The starting design is a nanobody of 112 residues, modelled against a glycosyltransferase 2-like domain-containing protein. The target sequence shown may be just one domain of that protein.

Target: MKDMPDVIVLRPNHRSSVAYAWNCCLREAWDRGADSALIVNNDIVFQPRAYENLLEVCREHPEYGIVSMAELPDDIPKFHGTTIVPGARFSAFLERRFIWDRVGGFDTRFRPAYWEDADFLRRSRDAGIPVGLTIRAACVHAHFGSTPGVIGRVRRDLYYRRNRRRYASKWGDDRR

Starting nanobody: EVQLVESGGGLVQAGGSLRLSCVASGITFDPSSMAWYRQPPGNERDWVATISYKYKFLADSVKGRFTVSRDNAKNTLYLQMNSLEPEDTATYYCWDIKKAIWGQGTLVTVSS

Structure prediction before any mutation:
């Protein structure tokens, strides 16, 4: 059984938007000749054997442009007796070079965070490239159970609402 | 050859308690990720509880009433079910997430 060739593991450097940071990691991997890149956000802790299991899932699904780890506990209810479902969680994700070649990177107009994922997933669907989320490879946030302060929650909500409008404008959904 | 065998189901009155067990046989029990699901009559399997490494997670519908635990020396996963309600009636399954293996299930019936 052949292993995944040339997987590079990268952590984003985070003074910019998440989309920009992810693109920097992915471009670095491609410039180094990798066929795949595993992007791991800084506050993510892998469950035991998560990396090995992720690679097994990737071998089983060579058509997937991205396979991502489930984040516990939030993603658990998505699995109803299967170990992989359509969709993604960008906490820790393996991206194959070919989806980048087909649809490009994350759209950095979605800054600092939110809706860059929905935009990418829409472009992937339009290109007919499946992506998957697997519970066989799971992770947790390092500060599980922590709540951001009131100012942090207000800022995140403002980014979310603004980027939702940007998404709707890009795709023509805001002209009801 | 790995098997998961659930036990501890039965008929119980509303407000009662049961403890379900799931015993792994055939190999060393892997403590990393195990789950409980339930399938109510005529419905899909629903997630109930997960134990993953040192973390325990419960579905909102059972928080405060159920707890999940395991004894790795006995290769056994447990589900303690308290304050049972008729809506808890289901076949309960354990699931080894990494091996993608289900047990055969144990029926819990909660009468009003």
């Amino acid at each position: 059984m052949k292993d995944m060739p040339d997987v590079i593991v990268l952590r984003p450097n985070h003074r910019s938007s998440v989309a920009y940071a992810w693109n920097c990691c992915l471009r670095e991997a491609w410039d180094r000749g990798a066929d795949s890149a595993l992007i791991v956000n800084n506050d993510i802790v892998f469950q035991p054997r998560a990396y090995e299991n992720l690679l097994e899932v990737c071998r089983e699904h060579p058509e997937y442009g991205i396979v991502s780890m489930a984040e516990l506990p939030d993603d658990i209810p998505k699995f109803h007796g299967t170990t992989i479902v359509p969709g993604a969680r960008f906490s820790a994700f393996l991206e194959r070079r070919f989806i980048w070649d087909r649809v490009g990177g994350f759209d950095t107009r979605f800054r600092p965070a939110y809706w860059e994922d929905a935009d990418f997933l829409r472009r992937s669907r339009d290109a007919g490239i499946p992506v998957g989320l697997t519970i066989r490879a799971a992770c947790v946030h390092a500060h599980f159970g922590s709540t951001p302060g009131v100012i942090g929650r207000v800022r995140r909500d403002l980014y979310y609402r603004r980027n939702r409008r940007r998404y709707a404008s890009k795709w023509g959904d805001d002209r009801r | 050859e790995v098997q998961l065998v659930e036990s501890g189901g039965g008929l119980v009155q509303a407000g009662g308690s049961l403890r379900l067990s799931c015993v792994a046989s055939g190999i060393t029990f892997d403590p990393s990720s195990m789950a409980w699901y339930r399938q109510p009559p005529g419905n899909e399997r629903d997630w109930v509880a997960t134990i993953s490494y040192k973390y325990k997670f419960l579905a909102d519908s059972v928080k405060g009433r159920f707890t999940v635990s395991r004894d790795n020396a006995k290769n056994t996963l447990y589900l303690q079910m308290n304050s049972l309600e008729p809506e808890d009636t289901a076949t309960y399954y354990c699931w080894d997430i990494k091996k993608a293996i289900w047990g055969q299930g144990t029926l819990v019936t909660v009468s009003s």

Residues are numbered sequentially along each chain, not by an antibody scheme. All three of the nanobody's binding loops reach the target. In CDR1, S32 rests on target P48. In CDR2, S52 hydrogen-bonds to target Q47, T50 touches target I76, and the rings of Y53, Y55 and F57 spread over target Q47, P48, L72, P73, V140 and F144. In CDR3, W95 and I97 cover target T82, T83 and I135.

The binder's framework joins in too: Y37 hydrogen-bonds to the backbone of target F79, W47 lies on target I76 and P77, and W102 meets target G81.

Each mutant below is made from the best design so far, called the reference, and compared with it. All structures and changes in binding are predictions, not measurements.

The first mutant swaps A to D at position 100, in CDR3, and is predicted to be beneficial. The alanine only grazes target T83, whereas the aspartate packs against it. A longer, polar side chain plausibly suits a threonine, which offers a hydroxyl as well as a methyl group. This mutant becomes the reference.

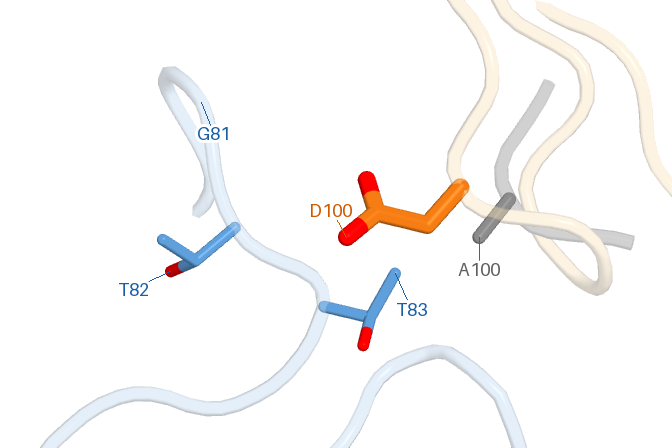
A to D at binder position 100 beside target G81, T82 and T83, with the old side chain in gray, the new one in orange and target residues in blue. Each close-up shows one of several predicted models, with close polar atoms joined by dashes; only those that persist from model to model count as bonds in the text.

Next come T to E at position 50 and W to A at position 95. The pair ranks far lower, so the reference stands. Binder T50 normally touches target I76, and W95 lies across target F79, T82 and T83, but the mutant cannot be placed on the target with confidence. Putting a charge beside an isoleucine could be costly, and so could removing a broad aromatic ring.

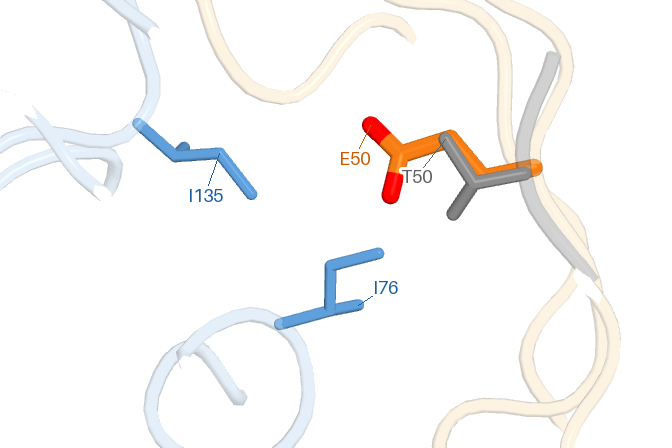
T to E at binder position 50 near target I76 and I135, with the mutant laid onto the reference's pose.

Combining F to Y at position 57 with I to V at position 97 is predicted to be deleterious, and neither swap is kept. In the reference, binder F57 sits on target L72, P73 and I76, and binder I97 on target I135. The mutant has no reliable pose to compare. Both swaps look conservative, but one adds a hydroxyl to a greasy contact and the other trims a carbon from one, so either might loosen the fit.

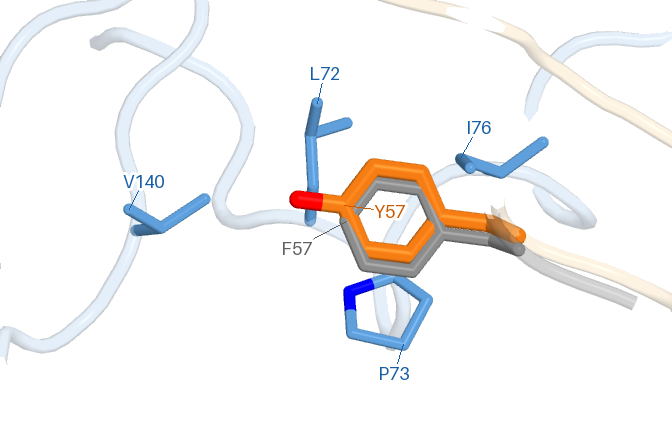
F to Y at binder position 57, with target L72, P73, I76 and V140.

With K to T at position 98, the design ranks higher. The lysine packs against target N53 but holds its positive charge close to that of target R49. Threonine removes this pairing, and a backbone hydrogen bond forms with target R136. Elsewhere, binder P31 settles onto target P48 and R49, while binder R45 loses its backbone hydrogen bond to target H80 and binder W95 leaves target F79. Relief of charge repulsion is a likely part of the gain, and T98 joins the reference.

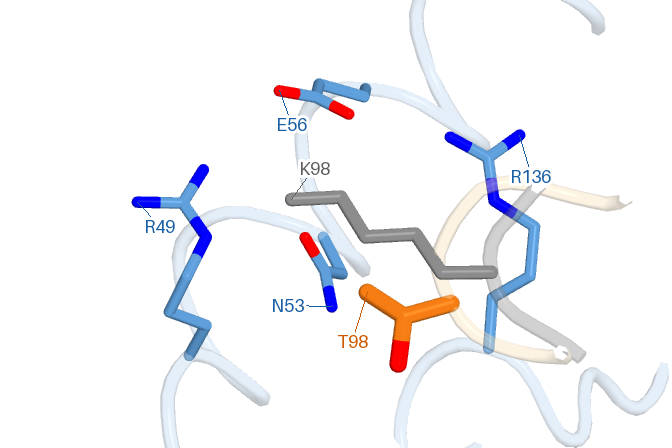
K to T at binder position 98, among target R49, N53, E56 and R136.

Swapping S to A at position 52, in CDR2, ranks lower. The serine hydrogen-bonds to target Q47, while alanine, lacking the hydroxyl, only brushes target Q47 and L72. Binder S33 picks up a hydrogen bond to that glutamine, but binder Y55 stops packing on it. The substitute bond apparently does not cover the loss, and S52 stays.

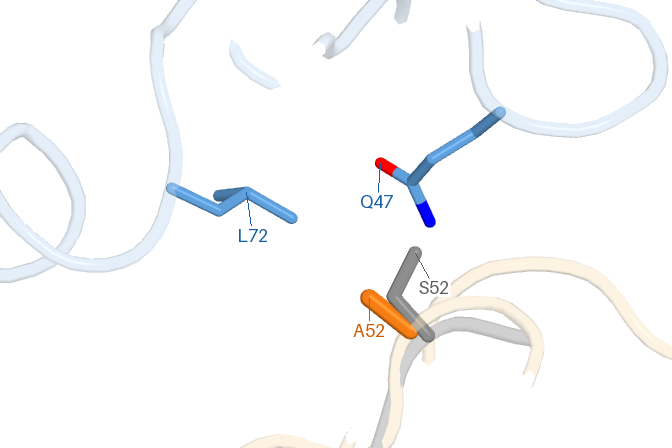
S to A at binder position 52, next to target Q47 and L72.

A mutant carrying S to R at position 52 and D to G at position 100 is predicted to be strongly deleterious and is set aside. It replaces both the serine bonded to target Q47 and the aspartate resting on target T83, and no dependable pose emerges. Arginine may be too large for the serine's place, and glycine leaves no side chain to pack, but their effects cannot be separated here.

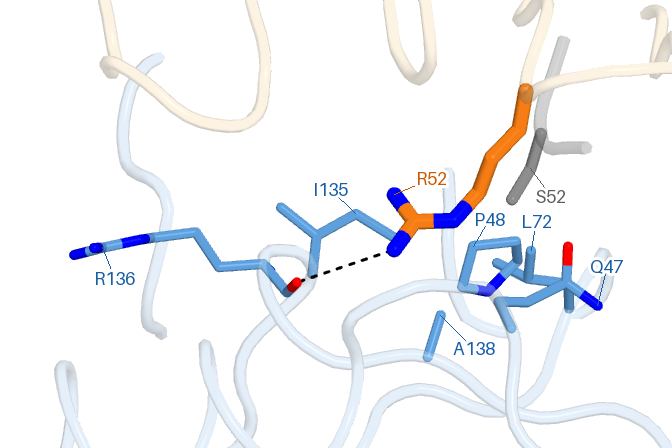
S to R at binder position 52, with target residues including Q47, P48, L72 and I135.

Pairing S to D at position 52 with T to F at position 98 also ranks far lower. Binder D52 presses on target Q47 and L72 without the serine's hydrogen bond, and binder F98 lies against target R49 without the backbone bond to target R136. Binder R45 regains its bond to target H80, while binder P31 slips off target P48. Both swaps trade a hydrogen bond for packing, which may be a poor exchange at either site. The reference is unchanged.

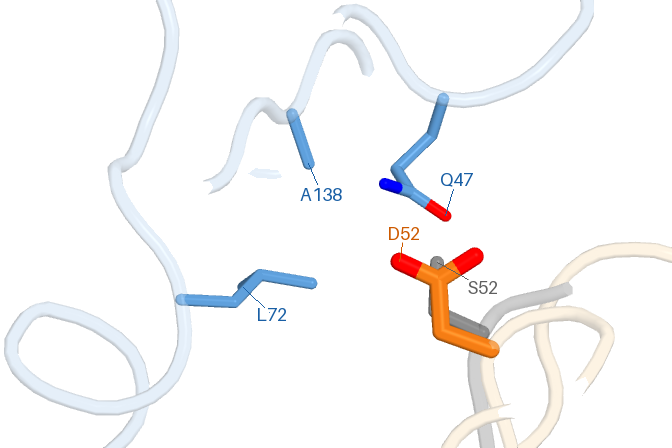
S to D at binder position 52, with target Q47, L72 and A138.

The next mutant makes two swaps, P to N at position 31 and F to W at position 57, and is predicted to be beneficial. Binder N31 makes only glancing contact with target P48, where the proline packed on both P48 and R49. Binder W57 keeps target L72 and P73 and reaches V140, giving up I76 and F144 in this model.

Around them, binder R45 makes its backbone bond to target H80, binder T98 meets target R49, and binder W95 shifts from target T82 to I135. A larger ring on a hydrophobic patch is an appealing explanation, though neither swap is tested alone. Both enter the reference.

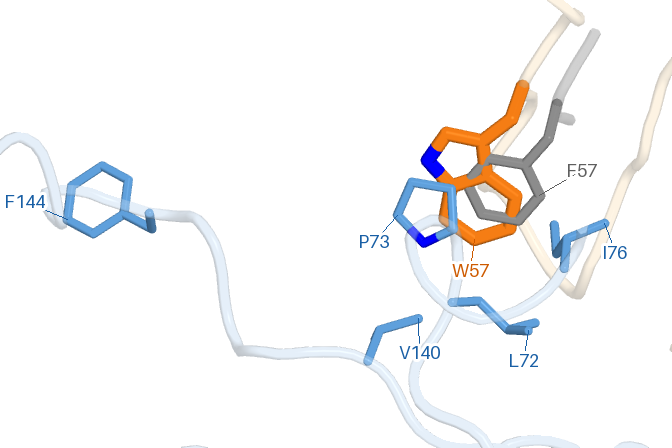
F to W at binder position 57, with target L72, P73, I76, V140 and F144.

In CDR1, T to D at position 28 together with S to L at position 33 ranks higher. Position 28 has no lasting contact with the target before or after. Binder S33 scarcely reaches target Q47, whereas leucine packs against target L72, a natural match of two nonpolar side chains. Binder E44 also gains a hydrogen bond to target H80, binder W47 packs on target P77, and binder W95 returns to target T82. The visible change is at position 33, but a contribution from D28 cannot be excluded, and both are carried forward.

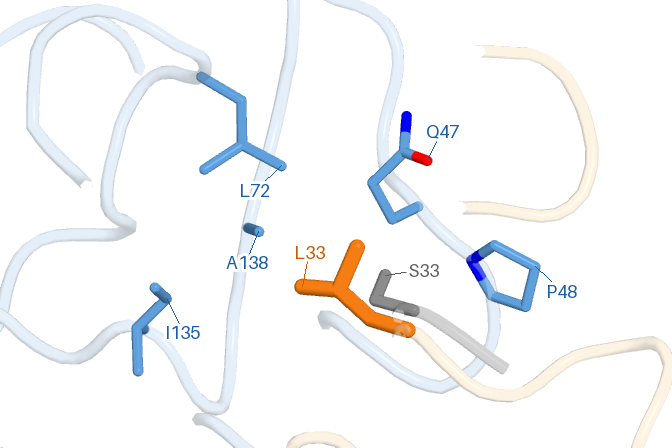
S to L at binder position 33, with target Q47, P48, L72, I135 and A138.

Changing K to N at position 99 is predicted to be neutral. Although this position is in CDR3, neither side chain holds a steady contact with the target, which fits the lack of effect. The reference keeps K99.

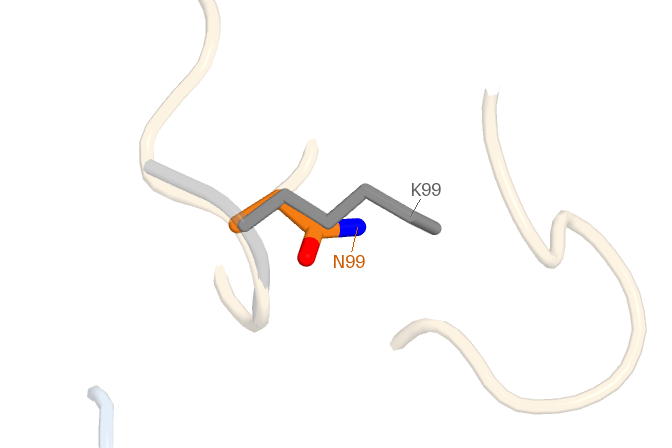
K to N at binder position 99, with no target residue close enough to draw.

One residue along, D to T at position 100 ranks far lower. Threonine still packs on target T83, so the local contact does not explain the size of the drop. The differences lie elsewhere: binder E44 loses its packing on target H80, binder W95 leaves target T82, and binder T98 moves its packing from target R49 to R136. Aspartate's charge or shape may help position the loop, and it is retained.

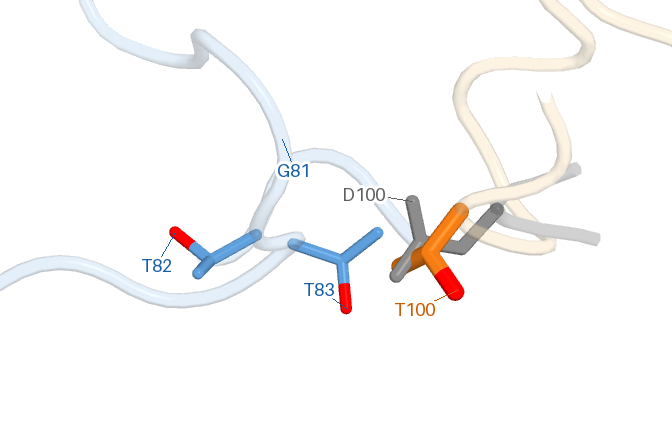
D to T at binder position 100 beside target G81, T82 and T83, with the reference binder laid onto the mutant's pose.

A swap of T to L at position 98 is predicted to be deleterious. The threonine now packs on target R49 and makes backbone hydrogen bonds to target N53 and R136, while leucine simply leans on R136. A side chain can influence whether the backbone gets close enough to bond, and a bulkier, nonpolar one may hinder that approach in this polar corner. T98 remains.

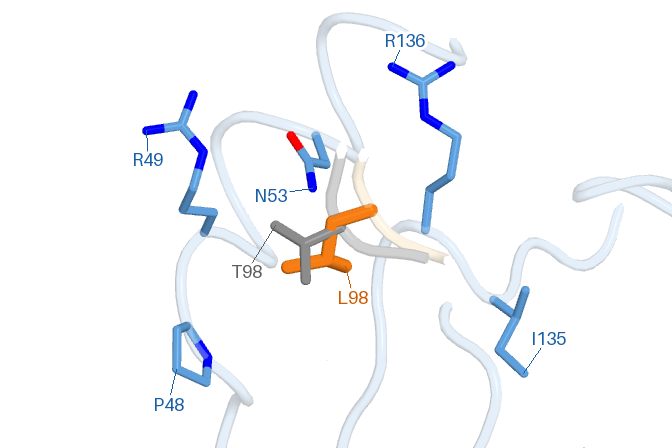
T to L at binder position 98, with target P48, R49, N53, I135 and R136.

Putting Y to G at position 53 alongside T to N at position 98 ranks about level with the reference, which stays in place. Glycine gives up the tyrosine's contact with target P48. Binder N98 preserves the threonine's contacts and adds hydrogen bonds to the backbone of target P48 and R136. Meanwhile, binder Y55 gains contact with target Q47, and binder E44 loses its hydrogen bond to target H80. A gain at one position may offset a loss at the other, or both swaps may matter little.

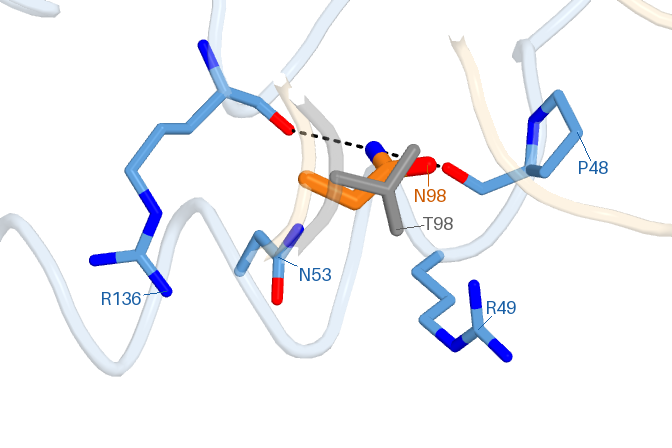
T to N at binder position 98, with target P48, R49, N53 and R136.

Together, L to K at position 33 and I to K at position 97 are predicted to be highly deleterious. The original side chains rest on target L72 and I135, respectively, and the mutant finds no convincing pose. Burying a lysine against either hydrophobic residue would probably be expensive, since its charge must give up contact with water. Neither swap is adopted.

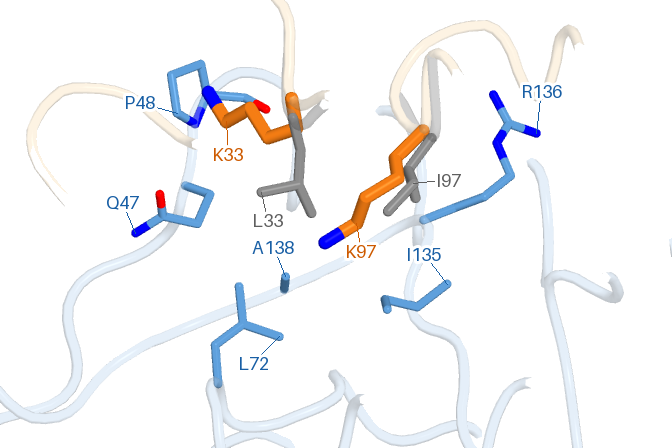
L to K at binder position 33 and I to K at position 97, laid onto the reference's pose near target residues including Q47, L72, I135 and R136.

The mutant with T to G at position 50 and D to L at position 100 ranks much lower and is dropped. Glycine loses the threonine's hold on target I76. Leucine touches target T82 as well as T83, and binder W95 gains target G81, but binder E44 lets go of target H80 and binder T98 comes off target R49. Either swap could be responsible, and the added packing evidently does not compensate.

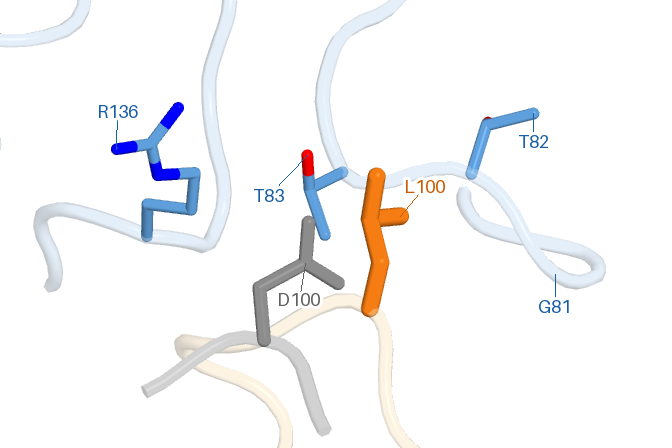
D to L at binder position 100, with target G81, T82, T83 and R136.

On its own, T to D at position 50 is predicted to be strongly deleterious. Aspartate still touches target I76, but binder E44 loses both its hydrogen bond and its packing with target H80. A likely cost is that a carboxylate now faces a hydrocarbon surface with nothing to satisfy its charge, where threonine could offer a methyl group. The reference keeps T50.

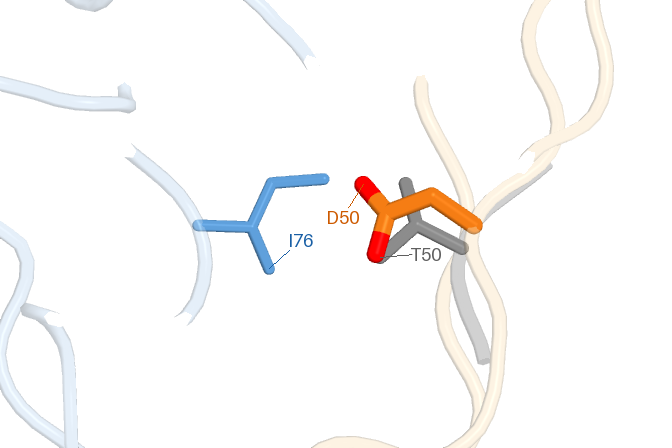
T to D at binder position 50, beside target I76.

Making W to A at position 57 and I to D at position 97 gives a mutant that ranks far lower and is not kept. Binder W57 spans target L72, P73, I76 and V140 in the reference, and binder I97 covers target I135. With both replaced, the pose is too uncertain to read. Lost aromatic surface, a charge against isoleucine, or both could account for the result.

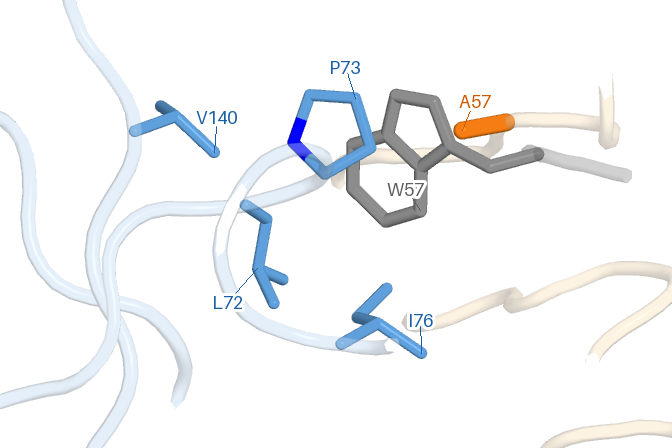
W to A at binder position 57, with target L72, P73, I76 and V140.

The best design overall therefore carries T to D at position 28, P to N at position 31, S to L at position 33, F to W at position 57, K to T at position 98 and A to D at position 100. It ranks far higher than the starting nanobody, and its interface is predicted with confidence.

Final nanobody: EVQLVESGGGLVQAGGSLRLSCVASGIDFDNSLMAWYRQPPGNERDWVATISYKYKWLADSVKGRFTVSRDNAKNTLYLQMNSLEPEDTATYYCWDITKDIWGQGTLVTVSS

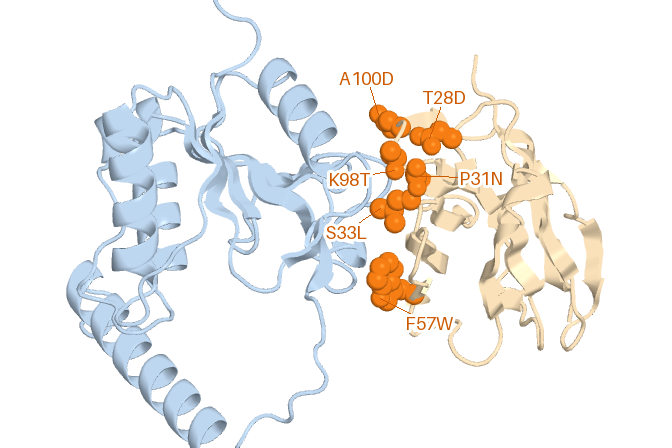
The whole final complex, with the target in pale blue, the binder in pale orange and the side chains that differ from the start as orange spheres.

Against this target, the predictions favor nonpolar cover for the hydrophobic surface: binder W57 over target L72, P73, I76 and V140, binder L33 on target L72, and binder I97 on target I135, with binder W95 nearby on target T82 and T83. The evidence for these positions comes from paired swaps, so their individual worth is uncertain. Binder framework residues Y37, E44, R45, W47 and W102 hold the target stretch from I76 to G81, though no mutant tests them.

Single swaps give firmer guidance on the binder's smaller side chains. The predictions prefer serine at position 52 to hydrogen-bond with target Q47, uncharged threonine at position 50 against target I76, and aspartate at position 100 beside target T83. At position 98 they favor a compact, neutral, polar residue that allows backbone bonds to target N53 and R136, meaning threonine or possibly asparagine. They argue against lysine or a bulky nonpolar group at position 98, against stripping the large rings from positions 57 and 95, and against placing charge on target L72, I76 or I135.